# Fitting a minibinder to a Spo0A domain

A phenylalanine stands out among the arginines and lysines of this site on the target, a sporulation initiation factor Spo0A C-terminal domain-containing protein from Evtepia sp. A 75-residue minibinder faces it with two helices.

Target sequence: MGDRAEQMLRQWGVPPNYVGYAYLLDAADLFRQGVAPSPQLFETIAQRHGKRGFQVRKGMANVAKYLRTTAMGQAWRREQGRLLSHWDVIFLLWGAVGKGQP

Starting binder: SNEEIIAEIEAVQKEIDAEQSALLDLQEALEEAIADIGPKKSKELIEAYYSAKRKQEALEEAYNSLDELKNALEQ

The two are predicted to dock like this:
């Protein structure tokens, strides 16, 4: 039952009370099912929560903005030469739980 | 009919949602550009960032007003 996605979010320091925390866990579930990142992801998650796709995307962007202040986000900026975006967070999760998983 | 008007409201709200998402992407791109150049040379980018943010906020107000109208029509 070790949820790799939740472990990653906690290690990064994402506060569990951010709405984007739940949205990113939903994204990870979809990734495990073989869904790849795309703009449709936000609409799919939004349906689960009775929200707008924009609201889901904004929730994830708020997580990314917060993470820019953490050790994870600062290391990202040093290594990649740019600020962490919500797409970067999404692709990091996809790489950990979806892409290349047996 | 009220059903037809509600459908039109929902179509406009969908367009607003798409534009707000595009403005969010623009805001993130502007944040990156501002961080890359530094604050002393980024005045125009900062102004563009806040202009995009004001537009997004105005669209949110329009969305909510349409939502109120839709709810009134459904009663």
């Amino acid at each position: 039952m070790g949820d790799r996605a939740e472990q990653m979010l906690r290690q990064w320091g994402v506060p569990p009370n951010y709405v984007g925390y739940a949205y990113l866990l939903d994204a990870a579930d979809l990734f495990r099912q073989g869904v790849a990142p795309s703009p449709q992801l936000f609409e799919t998650i939004a349906q689960r929560h009775g929200k707008r796709g924009f609201q889901v995307r904004k929730g994830m962007a708020n997580v990314a903005k917060y993470l820019r202040t953490t050790a994870m986000g600062q290391a990202w900026r040093r290594e990649q030469g740019r600020l962490l975006s919500h797409w970067d967070v999404i692709f990091l999760l996809w790489g950990a739980v979806g892409k290349g998983q047996p | 009919s009220n059903e037809e008007i509600i459908a039109e409201i929902e179509a406009v709200q969908k367009e607003i949602d798409a534009e707000q998402s595009a403005l969010l992407d623009l805001q993130e791109a502007l944040e990156e550009a501002i961080a890359d150049i530094g604050p002393k040379k980024s005045k125009e980018l900062i102004e563009a960032y806040y202009s995009a943010k004001r537009k997004q906020e105005a669209l949110e107000e329009a969305y909510n007003s349409l939502d109120e109208l839709k709810n009134a029509l459904e009663q």

All structures and outcomes here are inferred from computed predictions, not measured. Each design makes one substitution in the template, meaning the best binder so far.

## E60D

Problem: Binder E60, in helix 2, forms a salt bridge with target R52. What is the expected outcome of E60D?

Solution: Probably greatly diminished binding, with no reliable pose. Aspartate keeps the charge, so its shorter reach may be responsible.

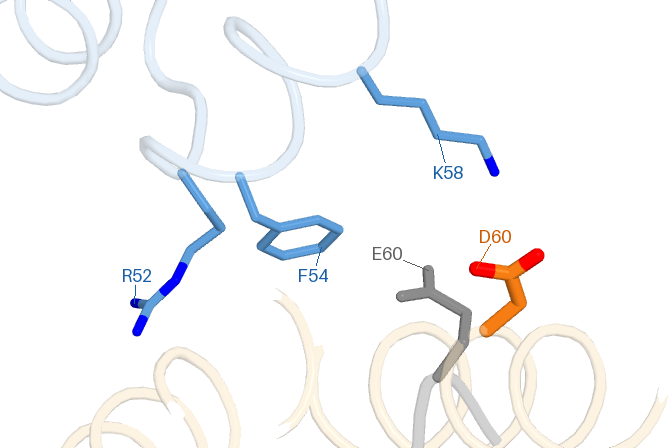
E60D near target R52, F54 and K58, with the old side chain gray, the new orange and target residues blue. Dashes in these pictures mark polar contacts in a single prediction; the discussion ignores those that don't recur across predictions.

## Q20K

Problem: Binder Q20, in helix 1, hydrogen-bonds to target R52 and rests against F54. What does Q20K do?

Solution: It leaves predicted binding about unchanged. Lysine still meets target F54, and a new hydrogen bond from binder Y63 to R52 may offset placing two positive charges together.

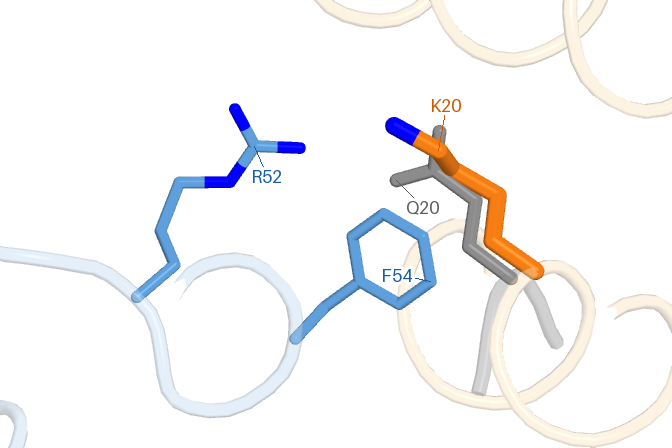
Q20K beside target R52 and F54.

## E32R

Problem: Binder E32, in helix 1, touches target R82 and hydrogen-bonds to the L83 backbone. Is E32R positive, negative or null for affinity?

Solution: Strongly negative, by prediction. The binder cannot be placed reliably; perhaps arginine loses the backbone bond and repels R82.

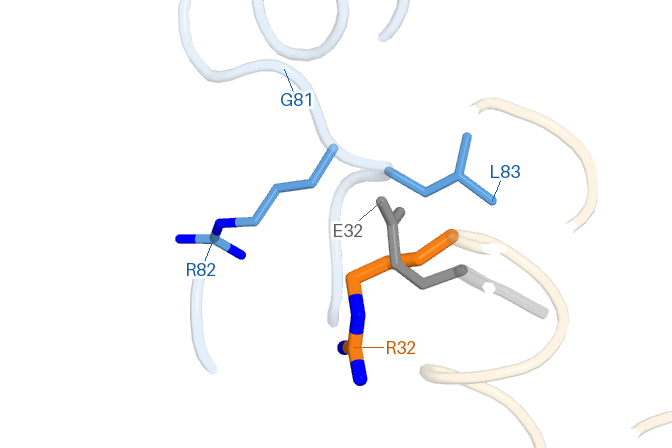
E32R overlaid on the template's pose, with target G81, R82 and L83.

## Q56S

Problem: Binder Q56, in helix 2, lies against target F54. Does Q56S raise, lower or preserve binding?

Solution: It raises predicted binding and joins the template. Serine only grazes F54, so added contact cannot explain this; the ring may simply have more room.

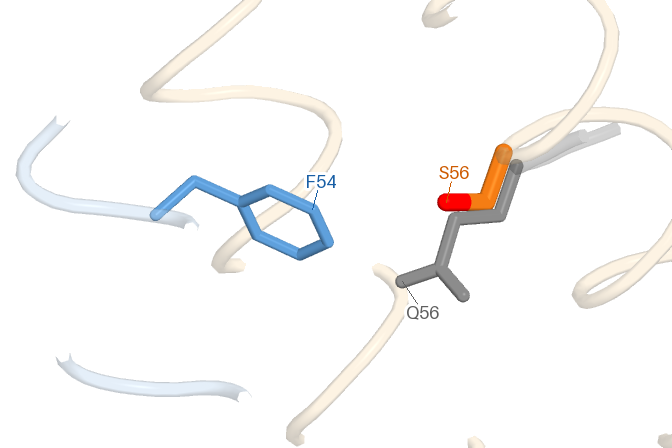
Q56S beside target F54.

## E60R

Problem: Binder E60 pairs with target R52. Would E60R weaken or strengthen the grip?

Solution: It weakens the predicted grip severely. No dependable pose emerges, plausibly because attraction to R52 becomes repulsion.

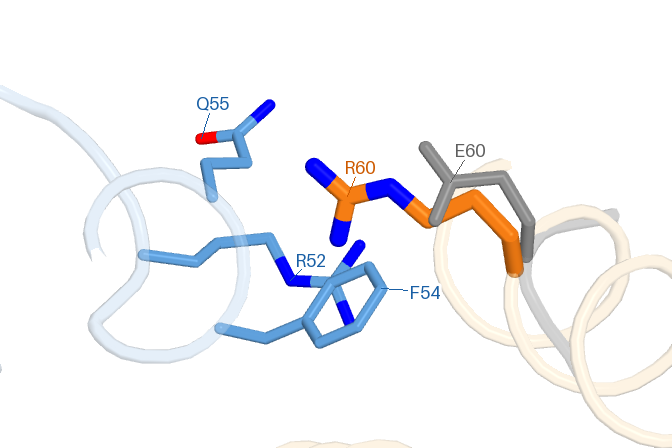
E60R overlaid on the template's pose, with target R52, F54 and Q55.

## A35R

Problem: Binder A35, in helix 1, sits against target L83. Is A35R a gain, a loss or neutral?

Solution: A predicted loss. Arginine keeps L83 and hydrogen-bonds to the target's G81 backbone, but presses against its positive R77, while binder L24 loses target K58. Repulsion may outweigh the added bond.

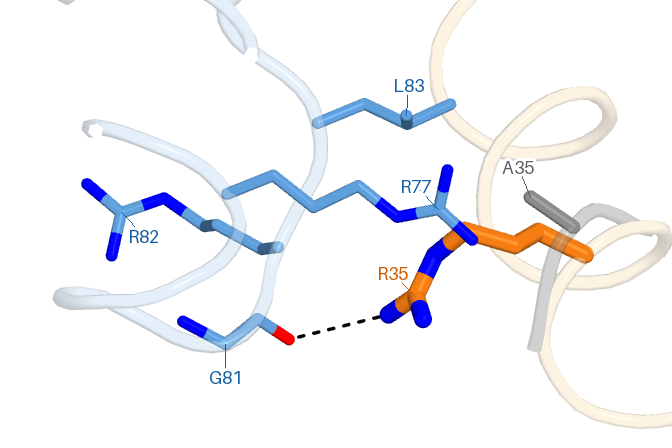
A35R among target R77, G81, R82 and L83.

## S21D

Problem: Binder S21, in helix 1, touches target R57. What outcome do you expect from S21D?

Solution: Improved binding is expected, and S21D enters the template. Aspartate forms a salt bridge with R57, the likely cause. Among other shifts, binder L24 trades target K58 for F54.

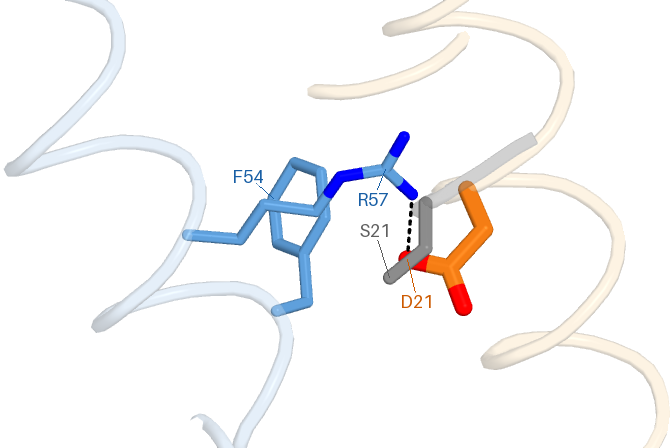
S21D near target F54 and R57.

## E32V

Problem: Binder E32 now contacts target R82 and L83, keeping its backbone hydrogen bond. What does E32V do?

Solution: It impairs predicted binding. Valine retains only the packing against L83, presumably suffering because its short, nonpolar side chain cannot hydrogen-bond.

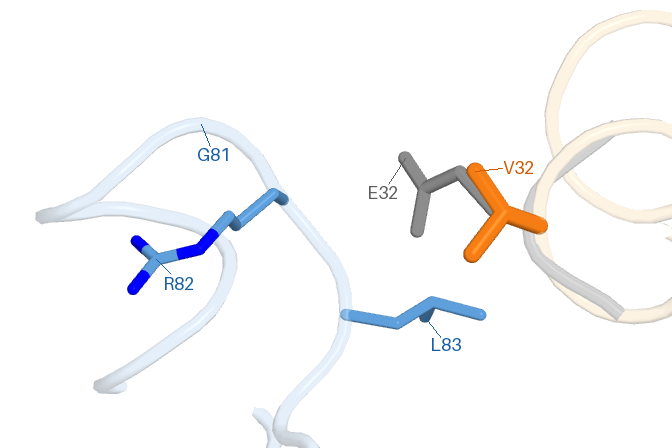
E32V beside target G81, R82 and L83.

## Q20W

Problem: Binder Q20 links target R52 and F54. How would you rate Q20W for affinity?

Solution: Strongly negative, by prediction, leaving no trustworthy pose. Since flexible lysine is tolerated, tryptophan's rigid bulk is the likely obstacle.

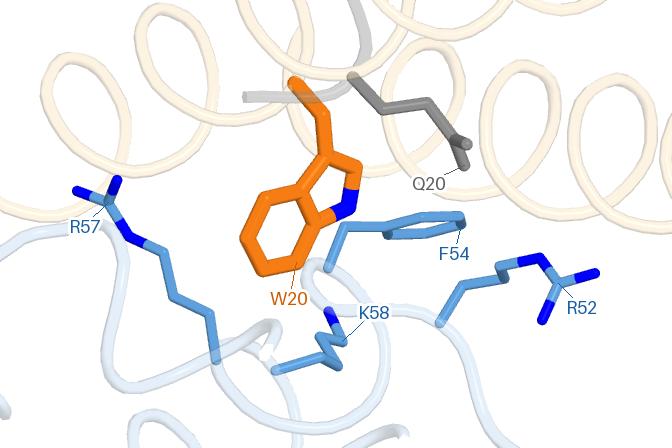
Q20W with target R52, F54, R57 and K58.

## E32Q

Problem: Consider E32Q, where the binder's glutamate meets target R82 and L83. Does it raise, lower or preserve binding?

Solution: It raises predicted binding and is carried forward. Glutamine keeps the same packing and backbone hydrogen bond, so the contacts do not explain the gain. Length and polarity seem to matter more than negative charge.

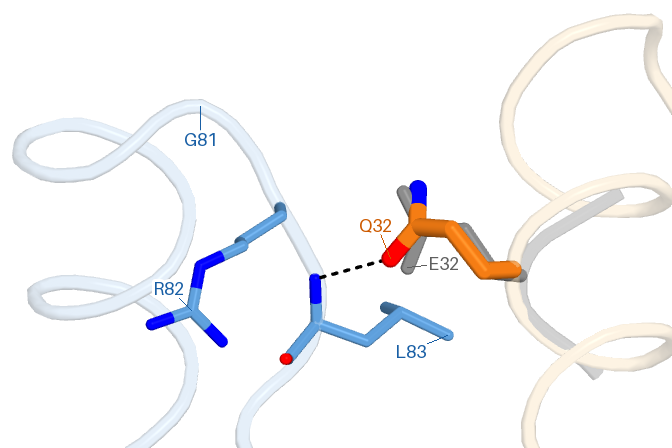
E32Q beside target G81, R82 and L83.

## K41D

Problem: Binder K41, in a loop, makes no lasting target contact. Would K41D weaken or strengthen the grip?

Solution: Neither; the modelled grip is essentially unchanged, probably because aspartate also stays clear of the target. Binder E60 regains a salt bridge to target R52 that the template now lacks, without evident benefit.

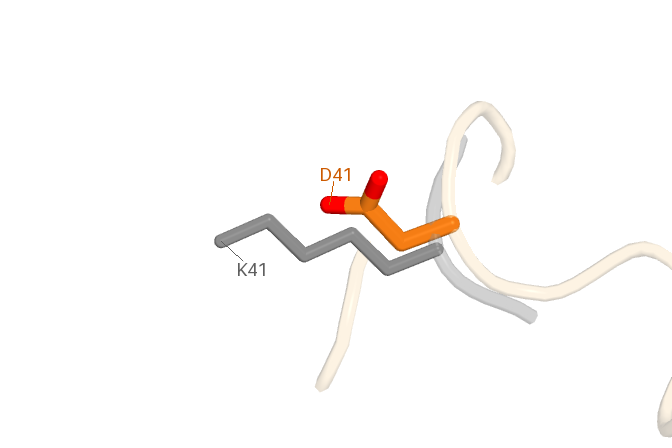
K41D, with no target residue close enough to draw.

## E60L

Problem: In the template, binder E60 only brushes target R52, F54 and Q55. Is E60L a gain, a loss or neutral?

Solution: A predicted loss. Leucine holds no target contact, and R52 loses its hydrogen bond with binder Q20 while gaining one with Y63 and packing with D17. Glutamate may help position R52 even from a distance.

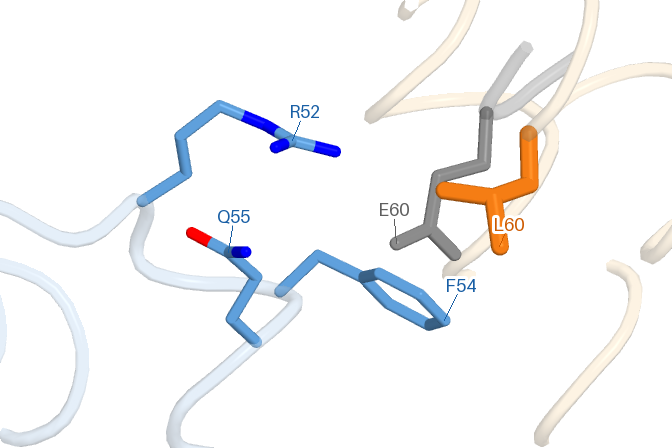
E60L near target R52, F54 and Q55.

## R54K

Problem: Binder R54, in helix 2, has no regular partner on the target. What is the expected outcome of R54K?

Solution: Probably unchanged binding. Lysine also lacks a partner and keeps the charge, so little change is expected.

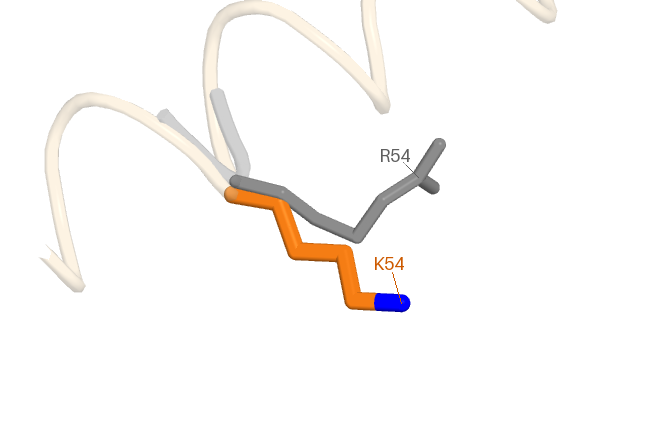
R54K, with no target residue within drawing range.

## E28Y

Problem: Binder E28, in helix 1, hydrogen-bonds to target H86. What does E28Y do?

Solution: It sharply impairs predicted binding. With the pose uncertain, one can only suspect that tyrosine is too bulky or that the negative charge is missed.

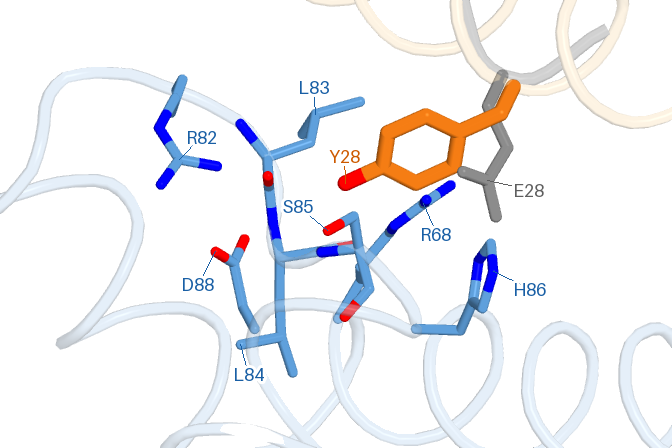
E28Y overlaid on the template's pose, near target residues including R68, S85 and H86.

## E19S

Problem: Binder E19, in helix 1, has no persistent target contact. Is E19S positive, negative or null for affinity?

Solution: Null, by prediction, likely because serine also misses the target. The bridge from binder E60 to target R52 reappears, again with no clear advantage.

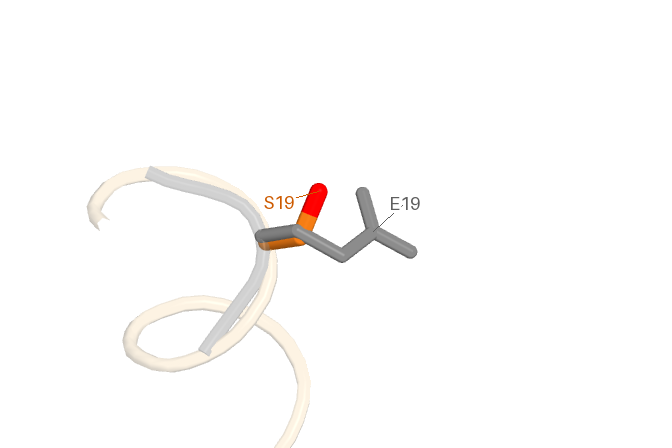
E19S, with no target residue near enough to show.

## E28D

Problem: Consider E28D, at the binder's hydrogen bond to target H86. Does it raise, lower or preserve binding?

Solution: It preserves predicted binding. Aspartate scarcely reaches H86, suggesting that modest size or negative charge counts for more than that bond.

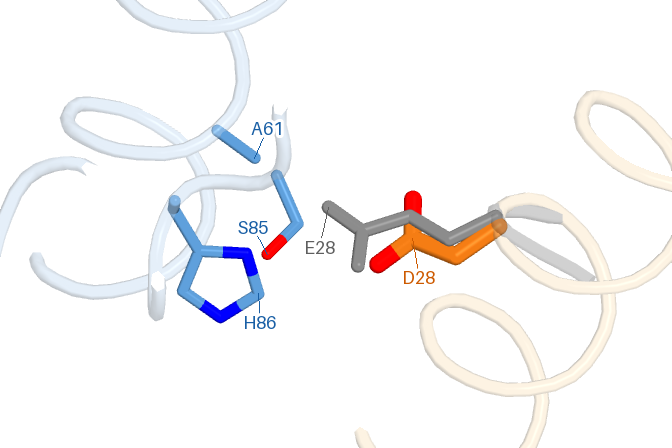
E28D with target A61, S85 and H86.

## A29I

Problem: Binder A29, in helix 1, does not consistently touch the target. Would A29I weaken or strengthen the grip?

Solution: Neither; the computed grip stays about the same. Isoleucine finds no stable contact either, so its extra hydrophobic surface apparently goes unused.

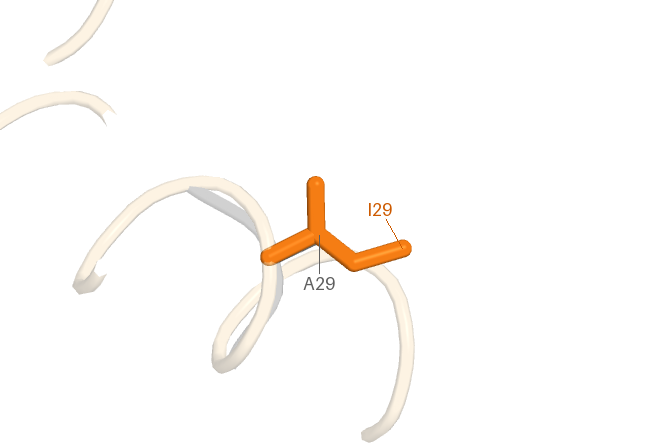
A29I, with no target residue close enough to appear.

## What this target wants

The best design is S21D+E32Q+Q56S, with a confidently modelled interface and far better predicted binding than the start.

Final binder: SNEEIIAEIEAVQKEIDAEQDALLDLQEALEQAIADIGPKKSKELIEAYYSAKRKSEALEEAYNSLDELKNALEQ

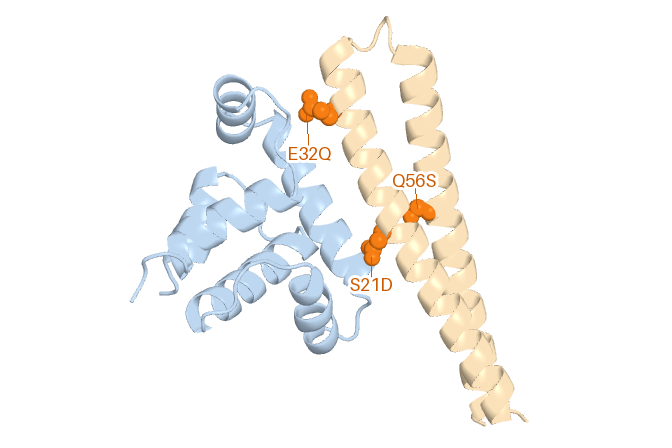
The final complex, with the target pale blue, the binder pale orange and the substituted side chains as orange spheres.

The predictions favor acidic side chains along binder helix 1, facing the target's basic residues: D17 at target R52, D21 and D25 at target R57, and E31 at target K65 and R68. Between them, hydrophobic binder L24 covers target F54, R57 and A61. From helix 2, binder Y49 hydrogen-bonds to target K65 and binder Y63 leans on target R52. Of these positions, only 21 is tested by substitution.

Shape matters alongside charge. On the binder, the predictions favor glutamine at 32 to reach the target's L83 backbone, slender glutamine or lysine at 20, either acid at 28, full-length glutamate at 60, and small residues at 35 and 56. They disfavor the large aromatics tried at 20 and 28, arginine at 32, 35 or 60 beside the target's own arginines, valine at 32, and aspartate or leucine at 60. Substitutions away from the interface make little predicted difference.